The surface this nanobody covers is a patch of leucines and a phenylalanine, contributed by a helix, a strand and the loops nearby, with polar and charged side chains around its rim. It belongs to a colicin D C-terminal domain-containing protein from Duganella. The structures and the direction of every binding change come from computation, and none is confirmed by measurement.

Target sequence: MNTGYRWMHFRMKRLQHTFRHARNFGVLGTSNKNTLAAFRRALLAHIASPHTTVLEGYYRNRPVTHFIDLRSGLNVMRGADGYYLSGWRLNERQFGCLLNSGRVGGAKS

Starting nanobody: QVQLVESGGGLVQAGGSLRLSCAASGSTSNEIGMGWYRQAPGKERELVAAIKPFDSLKYADSVKGRFTISRDNAKNTVYLQMNSLKPEDTAVYYCNFLQVGNRRFSITKQTYWGKGTPVTVSS

Predicted complex (target, then binder):
């Protein structure tokens, strides 16, 4: 396994837009400079963890790398361009779809 | 590769208890299920108990209330506490490990089995 895959870049607008999921990563409170920095750090820690499973798949129609904690369902998605796309704790249905088809948020195959 | 080692089987009188252990070693990351199956002579292998993702537990109807599956994540070990044993619980008990992987953008799954640990319940 190539641990070089456990990095990603961020676009601030994307981080701000997805801050609605920050509670899933232990970041509480409203969006501001400090909580956005904490959210980015939590996302990086998640993908760097060797306990997080790396699966190539899709978010809707987009190829992504899923960084999934198989016990909790906590998932972070990185786009093919190496940038953070989104992440949240998958519900049971979403988790099942990921494990069966590699897809989150798409049509059932 | 994953290796599974079961232990704790043996001979016990009806009404007794046994605790089975299954230790997983090797490339144990990406696990999506561990559990116990059993196979009695002349019968097909059947699920006994499993731990699934989100700590979801599944038991065969025949063992509900008598058997308890649990795990020690630090040791990659799953246990089966078998109480109120009956002669019909006599079987070889097999540990099972299910693992997810990736081939390009397709999900793959691999199942590993232990060699089994015999359990005999005498009346």
């Amino acid at each position: 396994m190539n641990t070089g895959y456990r990095w990603m870049h961020f676009r601030m607008k994307r981080l701000q837009h997805t801050f609605r999921h920050a509670r899933n990563f232990g970041v509480l409170g409203t969006s501001n400079k400090n909580t956005l920095a904490a959210f980015r750090r939590a996302l990086l820690a998640h993908i760097a963890s060797p306990h997080t499973t790396v699966l190539e798949g899709y978010y809707r129609n987009r190829p992504v790398t899923h960084f999934i904690d198989l016990r909790s369902g906590l998932n972070v998605m990185r786009g093919a361009d190496g940038y953070y796309l989104s992440g949240w704790r998958l519900n049971e249905r979403q988790f099942g779809c990921l494990l069966n088809s590699g897809r989150v948020g798409g049509a059932k195959s | 590769q994953v290796q599974l080692v079961e232990s704790g089987g043996g001979l016990v009188q009806a009404g007794g208890s046994l605790r089975l252990s299954c230790a997983a070693s090797g490339s144990t990351s990406n696990e999506i299920g561990m559990g116990w199956y059993r196979q009695a002579p002349g019968k097909e292998r059947e699920l006994v108990a499993a731990i699934k993702p989100f700590d979801s537990l599944k038991y065969a109807d025949s063992v509900k209330g008598r058997f308890t599956i649990s795990r020690d994540n630090a040791k990659n070990t799953v246990y089966l506490q078998m109480n109120s044993l009956k002669p019909e619980d006599t079987a070889v008990y097999y540990c099972n490990f299910l693992q997810v992987g990736n081939r390009r953008f397709s999900i793959t799954k691999q199942t590993y089995w232990g060699k089994g640990t015999p359990v005999t319940v005498s009346s």

Numbering runs sequentially along each chain, without an antibody scheme. Edits are always in the binder, and each mutant is built on and compared with the best design so far, the incumbent.

We begin with R to G at position 104, in CDR3, where the arginine only grazes target E56. The mutant comes out ahead in the prediction and becomes the incumbent. Glycine stays just as peripheral, but binder V100 moves from target L70 to L55, and binder R71 no longer sits close to the like-charged target R71. Glycine may let the loop settle more comfortably, though the local contacts do not explain the gain.

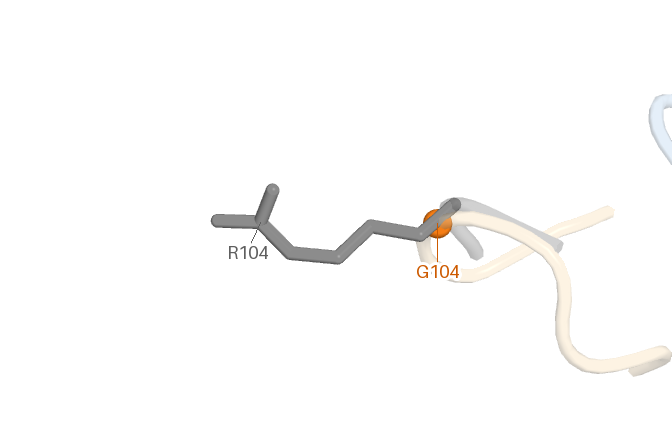
R to G at position 104, with no target residue near enough to draw; close-ups show old side chains in gray, new ones in orange and target residues in blue. These views use one predicted model apiece and draw its polar contacts as dashes; the text follows the consensus of the predictions, so the two can differ.

Next is N to S at position 30, in CDR1. The asparagine rests against target T53 and hydrogen-bonds to it. The prediction puts this mutant level with the incumbent, which stays. Serine keeps the packing without the hydrogen bond, while binder V100 picks up target L70 and L99. A smaller polar residue seems adequate here.

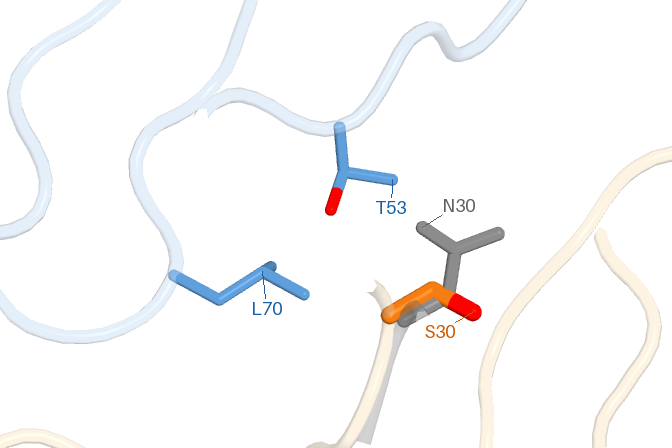
N to S at position 30, beside target T53 and L70.

One mutant combines P to Y at position 53, G to R at position 104 and F to N at position 105. The CDR2 proline lies against target F95, the glycine skims E56, and the CDR3 phenylalanine covers E56, G57, Y58 and P63. It comes out far behind in the prediction. Tyrosine reaches target E92 as well as F95, but arginine finds no stable partner and asparagine only brushes E56. Lost aromatic packing is a plausible cost, although the mutant also changes the CDR2 backbone and undoes the earlier glycine edit.

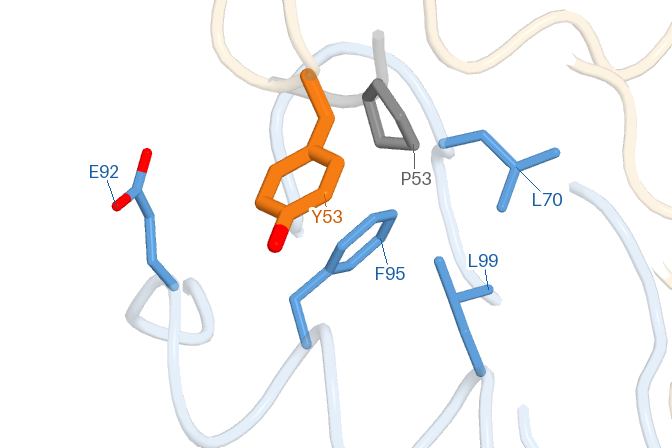
P to Y at position 53, with target L70, E92, F95 and L99.

Now take E to Q at position 31, G to Y at position 33 and F to G at position 105. The glutamate hardly reaches target L70, the glycine has no lasting contact, and the phenylalanine spans target E56 to Y58 plus P63. In the prediction, the mutant comes out behind. Glutamine remains marginal, neither tyrosine nor the new glycine engages the target, and binder N30 loses its hydrogen bond to target T53. Removing the ring probably hurts, but it cannot be separated from the CDR1 edits.

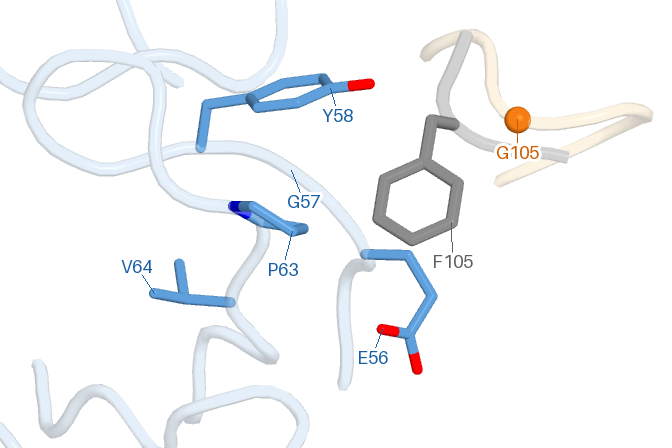
F to G at position 105, with target E56, G57, Y58, P63 and V64.

Another combination is N to S at position 30, E to I at position 31 and N to Q at position 102. Binder N30 hydrogen-bonds to target T53, E31 sits at the fringe of target L70, and N102 in CDR3 lies along target L55 and E56, bonding to the E56 backbone. This one comes out ahead in the prediction, so all three edits carry forward. Serine and glutamine preserve those interactions, and isoleucine stays at the fringe. Binder I32 now reaches target F95, and binder F54 forms a backbone-to-backbone hydrogen bond with target R71, though F105 loses target P63. CDR1 and CDR2 may be better seated. Serine alone made no difference, which points to the other edits or to the combination.

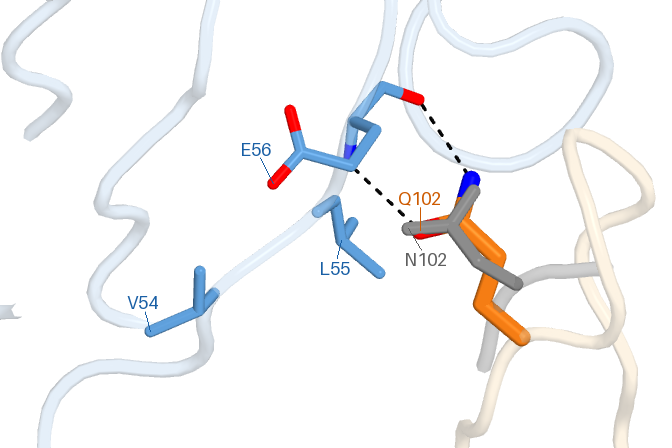
N to Q at position 102, alongside target V54, L55 and E56.

Then come S to D at position 30, P to L at position 53 and F to E at position 54. Serine bonds to target T53 and proline meets F95, while the CDR2 phenylalanine nestles among S72, G73, E92 and F95 and bonds to the R71 backbone. The mutant comes out far behind in the prediction, with no reliable binding arrangement to inspect. Putting a carboxylate in an aromatic site beside target E92 is a likely problem, though either other edit could contribute.

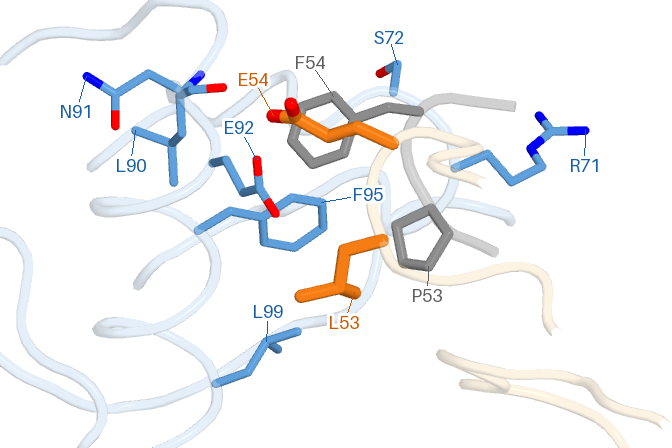
F to E at position 54 and P to L at position 53, with target R71, E92, F95 and neighbors.

With I to L at position 32, the edit falls on a CDR1 side chain touching target F95 and L99. The prediction has the mutant coming out ahead, and it takes over as incumbent. Leucine keeps those partners and adds target L70. It has the same volume as isoleucine but branches farther from the backbone, which probably fits this hydrophobic patch better.

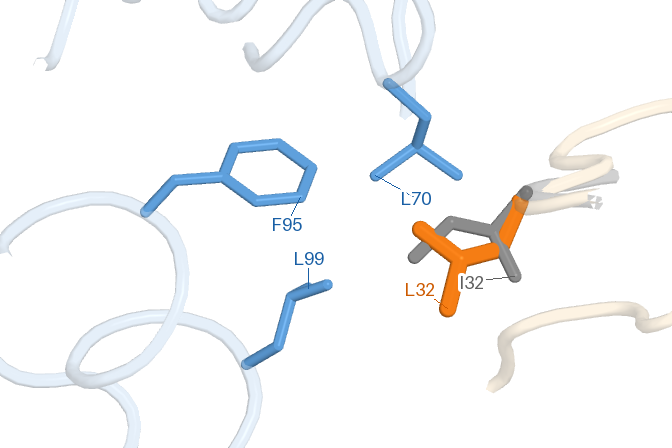
I to L at position 32, among target L70, F95 and L99.

The following mutant carries F to H at position 54, D to Y at position 55 and V to P at position 100. Phenylalanine occupies its site by target G73 and F95, aspartate forms a salt bridge with target R71, and valine in CDR3 touches target L70. It comes out far behind in the prediction, and its placement on the target is uncertain. A more polar ring, a lost charge pair and a proline constraining CDR3 are all possible causes.

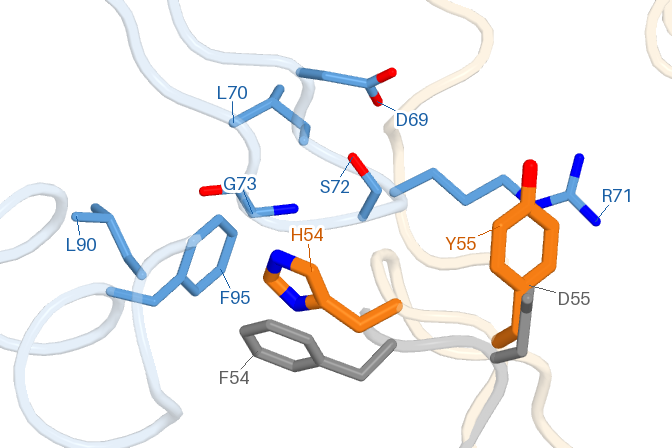
F to H at position 54 and D to Y at position 55, overlaid on the incumbent's pose near target L70, R71 and F95.

Consider I to F at position 107, where the CDR3 isoleucine sits against target L55 and L99. Here the mutant comes out behind in the prediction. The ring keeps L99 but trades L55 for S101 and G102, and binder K109 loses its hydrogen bond to the target L99 backbone. Phenylalanine appears too bulky or too flat to fit between the leucines.

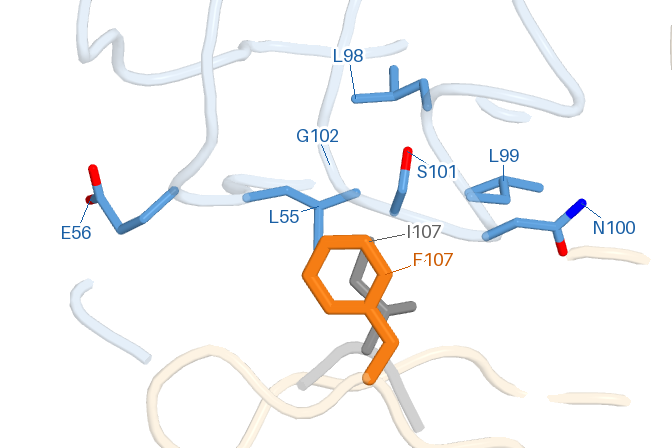
I to F at position 107, with target L55, L99, S101 and G102.

F to Y at position 105 adds a hydroxyl to a ring that by now touches only target E56. The mutant comes out neither ahead nor behind in the prediction, and phenylalanine stays. Tyrosine extends to target G57 and Y58, while target R71 gains a hydrogen bond from binder N73 and loses its salt bridge with binder D55. These changes may offset each other.

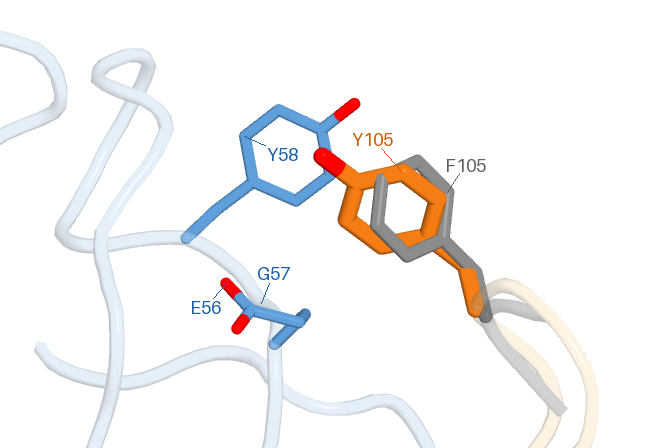
F to Y at position 105, next to target E56, G57 and Y58.

Three edits arrive together: S to T at position 30, L to A at position 32 and F to K at position 54. Serine bonds to target T53, leucine touches L70, F95 and L99, and phenylalanine lies between the R71 loop and the helix bearing F95. The result comes out far behind in the prediction. Threonine only skims target T53 and L70, alanine retains just L70, and lysine turns toward R89 and L90, bonding to the L90 backbone. Both of the latter edits abandon target F95, so lost hydrophobic burial is the likeliest explanation.

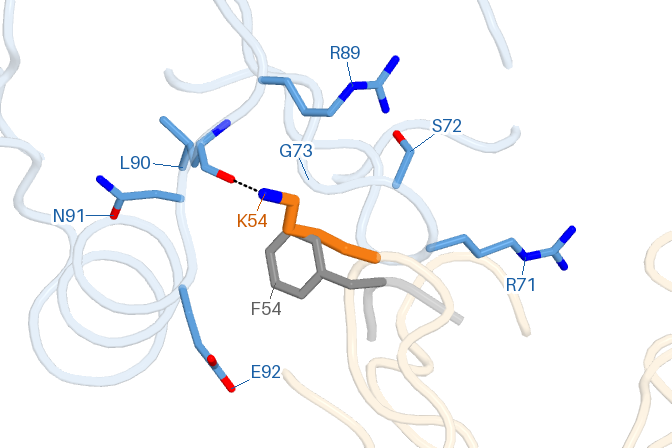
F to K at position 54, with target R71, R89, L90 and E92.

Another mutant has S to I at position 29, P to E at position 53 and K to E at position 109. The CDR1 serine has no regular partner, proline rests on target F95, and the CDR3 lysine bonds to the target L99 backbone. It comes out far behind in the prediction and yields no trustworthy pose. Glutamate is a poor chemical match for the face of F95 and cannot donate a hydrogen bond as lysine does, so either substitution could be responsible.

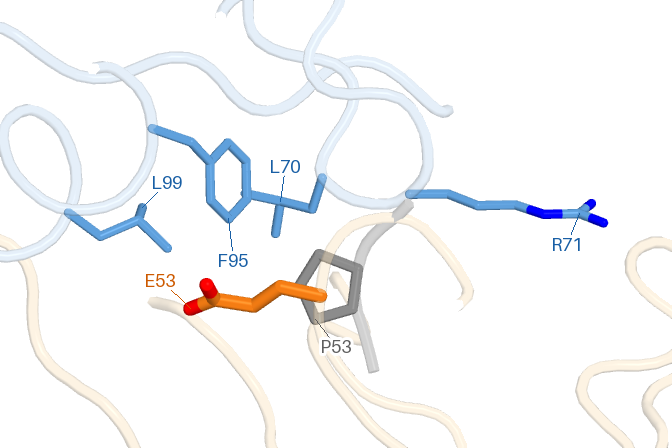
P to E at position 53, overlaid on the incumbent's pose with target L70, R71, F95 and L99.

V to T at position 100 swaps a methyl for a hydroxyl on a side chain touching target L70. In the prediction it comes out behind. Threonine still meets L70, but binder K109 loses its bond to the target L99 backbone. With shape nearly unchanged, the cost probably comes from placing a polar group against a leucine.

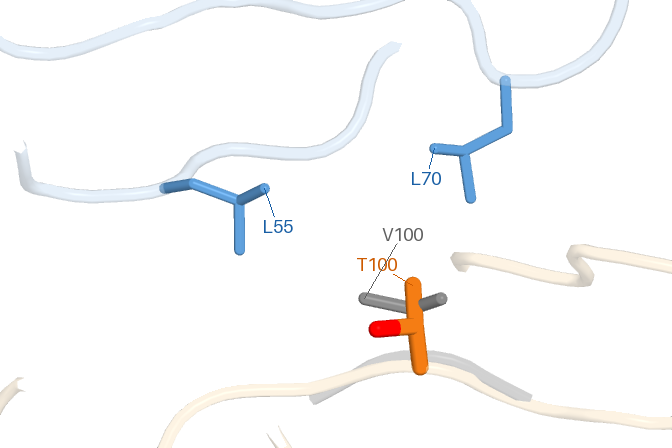
V to T at position 100, near target L55 and L70.

For F to Y at position 54, the original ring contacts target S72, G73, E92 and F95, with its backbone bonded to R71. Mutant and incumbent come out about even in the prediction, so the edit is not kept. Tyrosine preserves all of this and hydrogen-bonds to the backbone of target L90 and N91, while binder D55 loses its salt bridge. The new bonds may only repay that loss and the cost of taking the hydroxyl out of water.

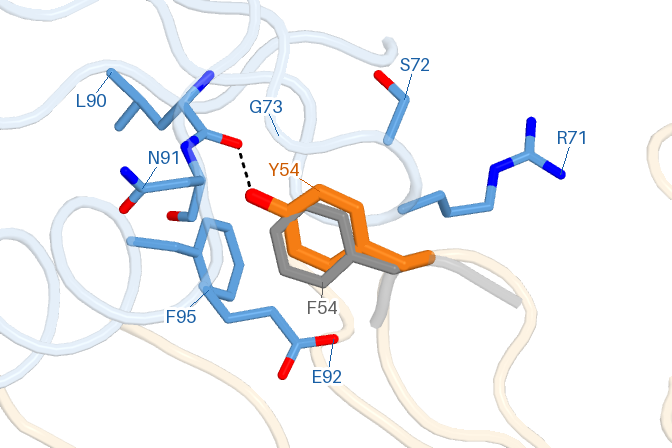
F to Y at position 54, with target G73, L90, N91, E92 and F95.

Now combine S to G at position 29, S to M at position 30 and V to I at position 100. Binder S29 has no stable contact, S30 bonds to target T53, and V100 touches target L70. The prediction has this mutant coming out far behind. Glycine remains unengaged, methionine leaves T53 for target L70 and R71, and isoleucine makes only glancing contact with L70 and L99. The binder shifts, pulling its L32 off both target leucines despite gaining a salt bridge from its K52 to target E92. The larger side chains may be crowding the patch.

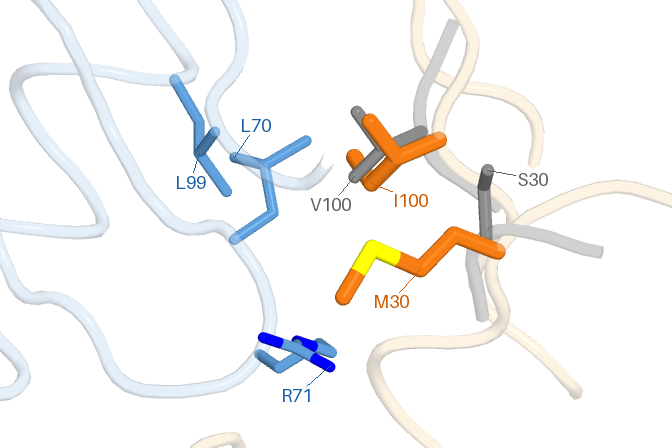
S to M at position 30 and V to I at position 100, with the incumbent overlaid on the new pose near target L70, R71 and L99.

A further set is S to V at position 30, F to Y at position 54 and I to L at position 107. Serine bonds to target T53, phenylalanine sits by G73, E92 and F95, and isoleucine spans L55 and L99. This mutant comes out far behind in the prediction. Valine goes to target L70, tyrosine adds L90 and N91, and leucine keeps the same partners. The pose moves, and binder V100 loses target L70. Since tyrosine alone is neutral, suspicion falls on the other edits, particularly the loss of a polar partner for T53.

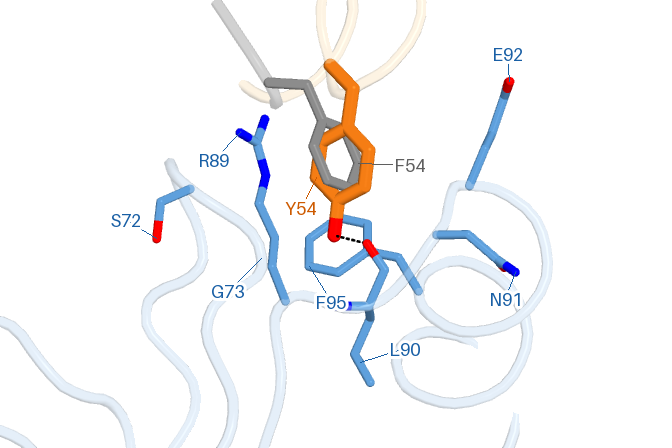
F to Y at position 54, with target S72, G73, L90, N91, E92 and F95.

P to Q at position 53 replaces the proline lying against target F95. The mutant comes out behind in the prediction. Glutamine touches F95 too, so the contacts alone do not explain it. Proline may help by holding CDR2 in shape and offering a compact nonpolar face.

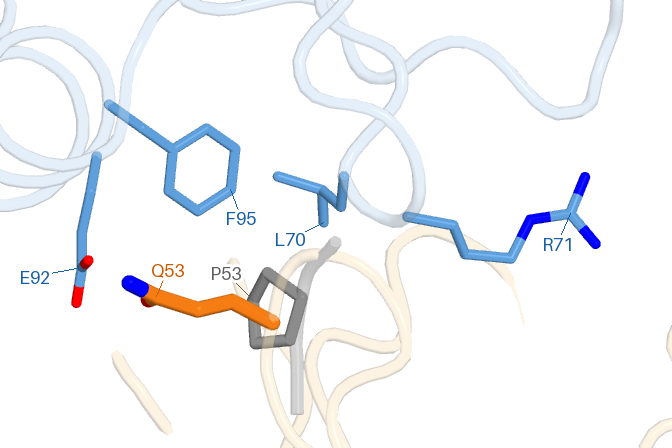
P to Q at position 53, with target L70, R71, E92 and F95.

The best design is the incumbent established by I to L at position 32, which also carries S30, I31, Q102 and G104. It comes out far ahead of the start in the prediction, with a confidently modelled interface.

Final nanobody: QVQLVESGGGLVQAGGSLRLSCAASGSTSSILGMGWYRQAPGKERELVAAIKPFDSLKYADSVKGRFTISRDNAKNTVYLQMNSLKPEDTAVYYCNFLQVGQRGFSITKQTYWGKGTPVTVSS

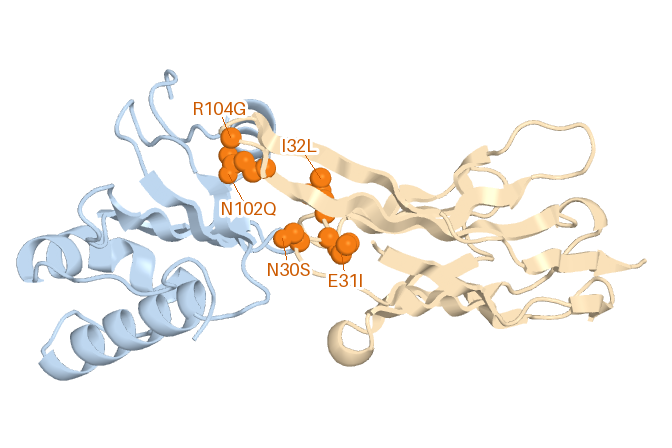
The final complex, with the target pale blue, the binder pale orange and side chains that differ from the start as orange spheres.

The predictions favor closely fitted nonpolar side chains over target L55, L70, F95 and L99: leucine at binder position 32, proline at 53, valine at 100 and isoleucine at 107. They favor an aromatic ring at binder positions 54 and 105, where F and Y do about equally well. Around the rim, they favor a small polar residue at binder position 30 for target T53, an amide at 102 for the E56 backbone, and lysine at 109 for the L99 backbone. Binder D55 pairs with target R71, although mutants can lose that bridge and stay level, and binder position 104 does better as glycine than as arginine.

The predictions argue against polar groups at binder positions 53 and 100 and a ring at 107. Less directly, because the edits come in combination, they also argue against charge at 54 and hydrophobic side chains at 30. Extra contacts at the rim do not by themselves improve predicted binding, so preserve the fit over the hydrophobic center first.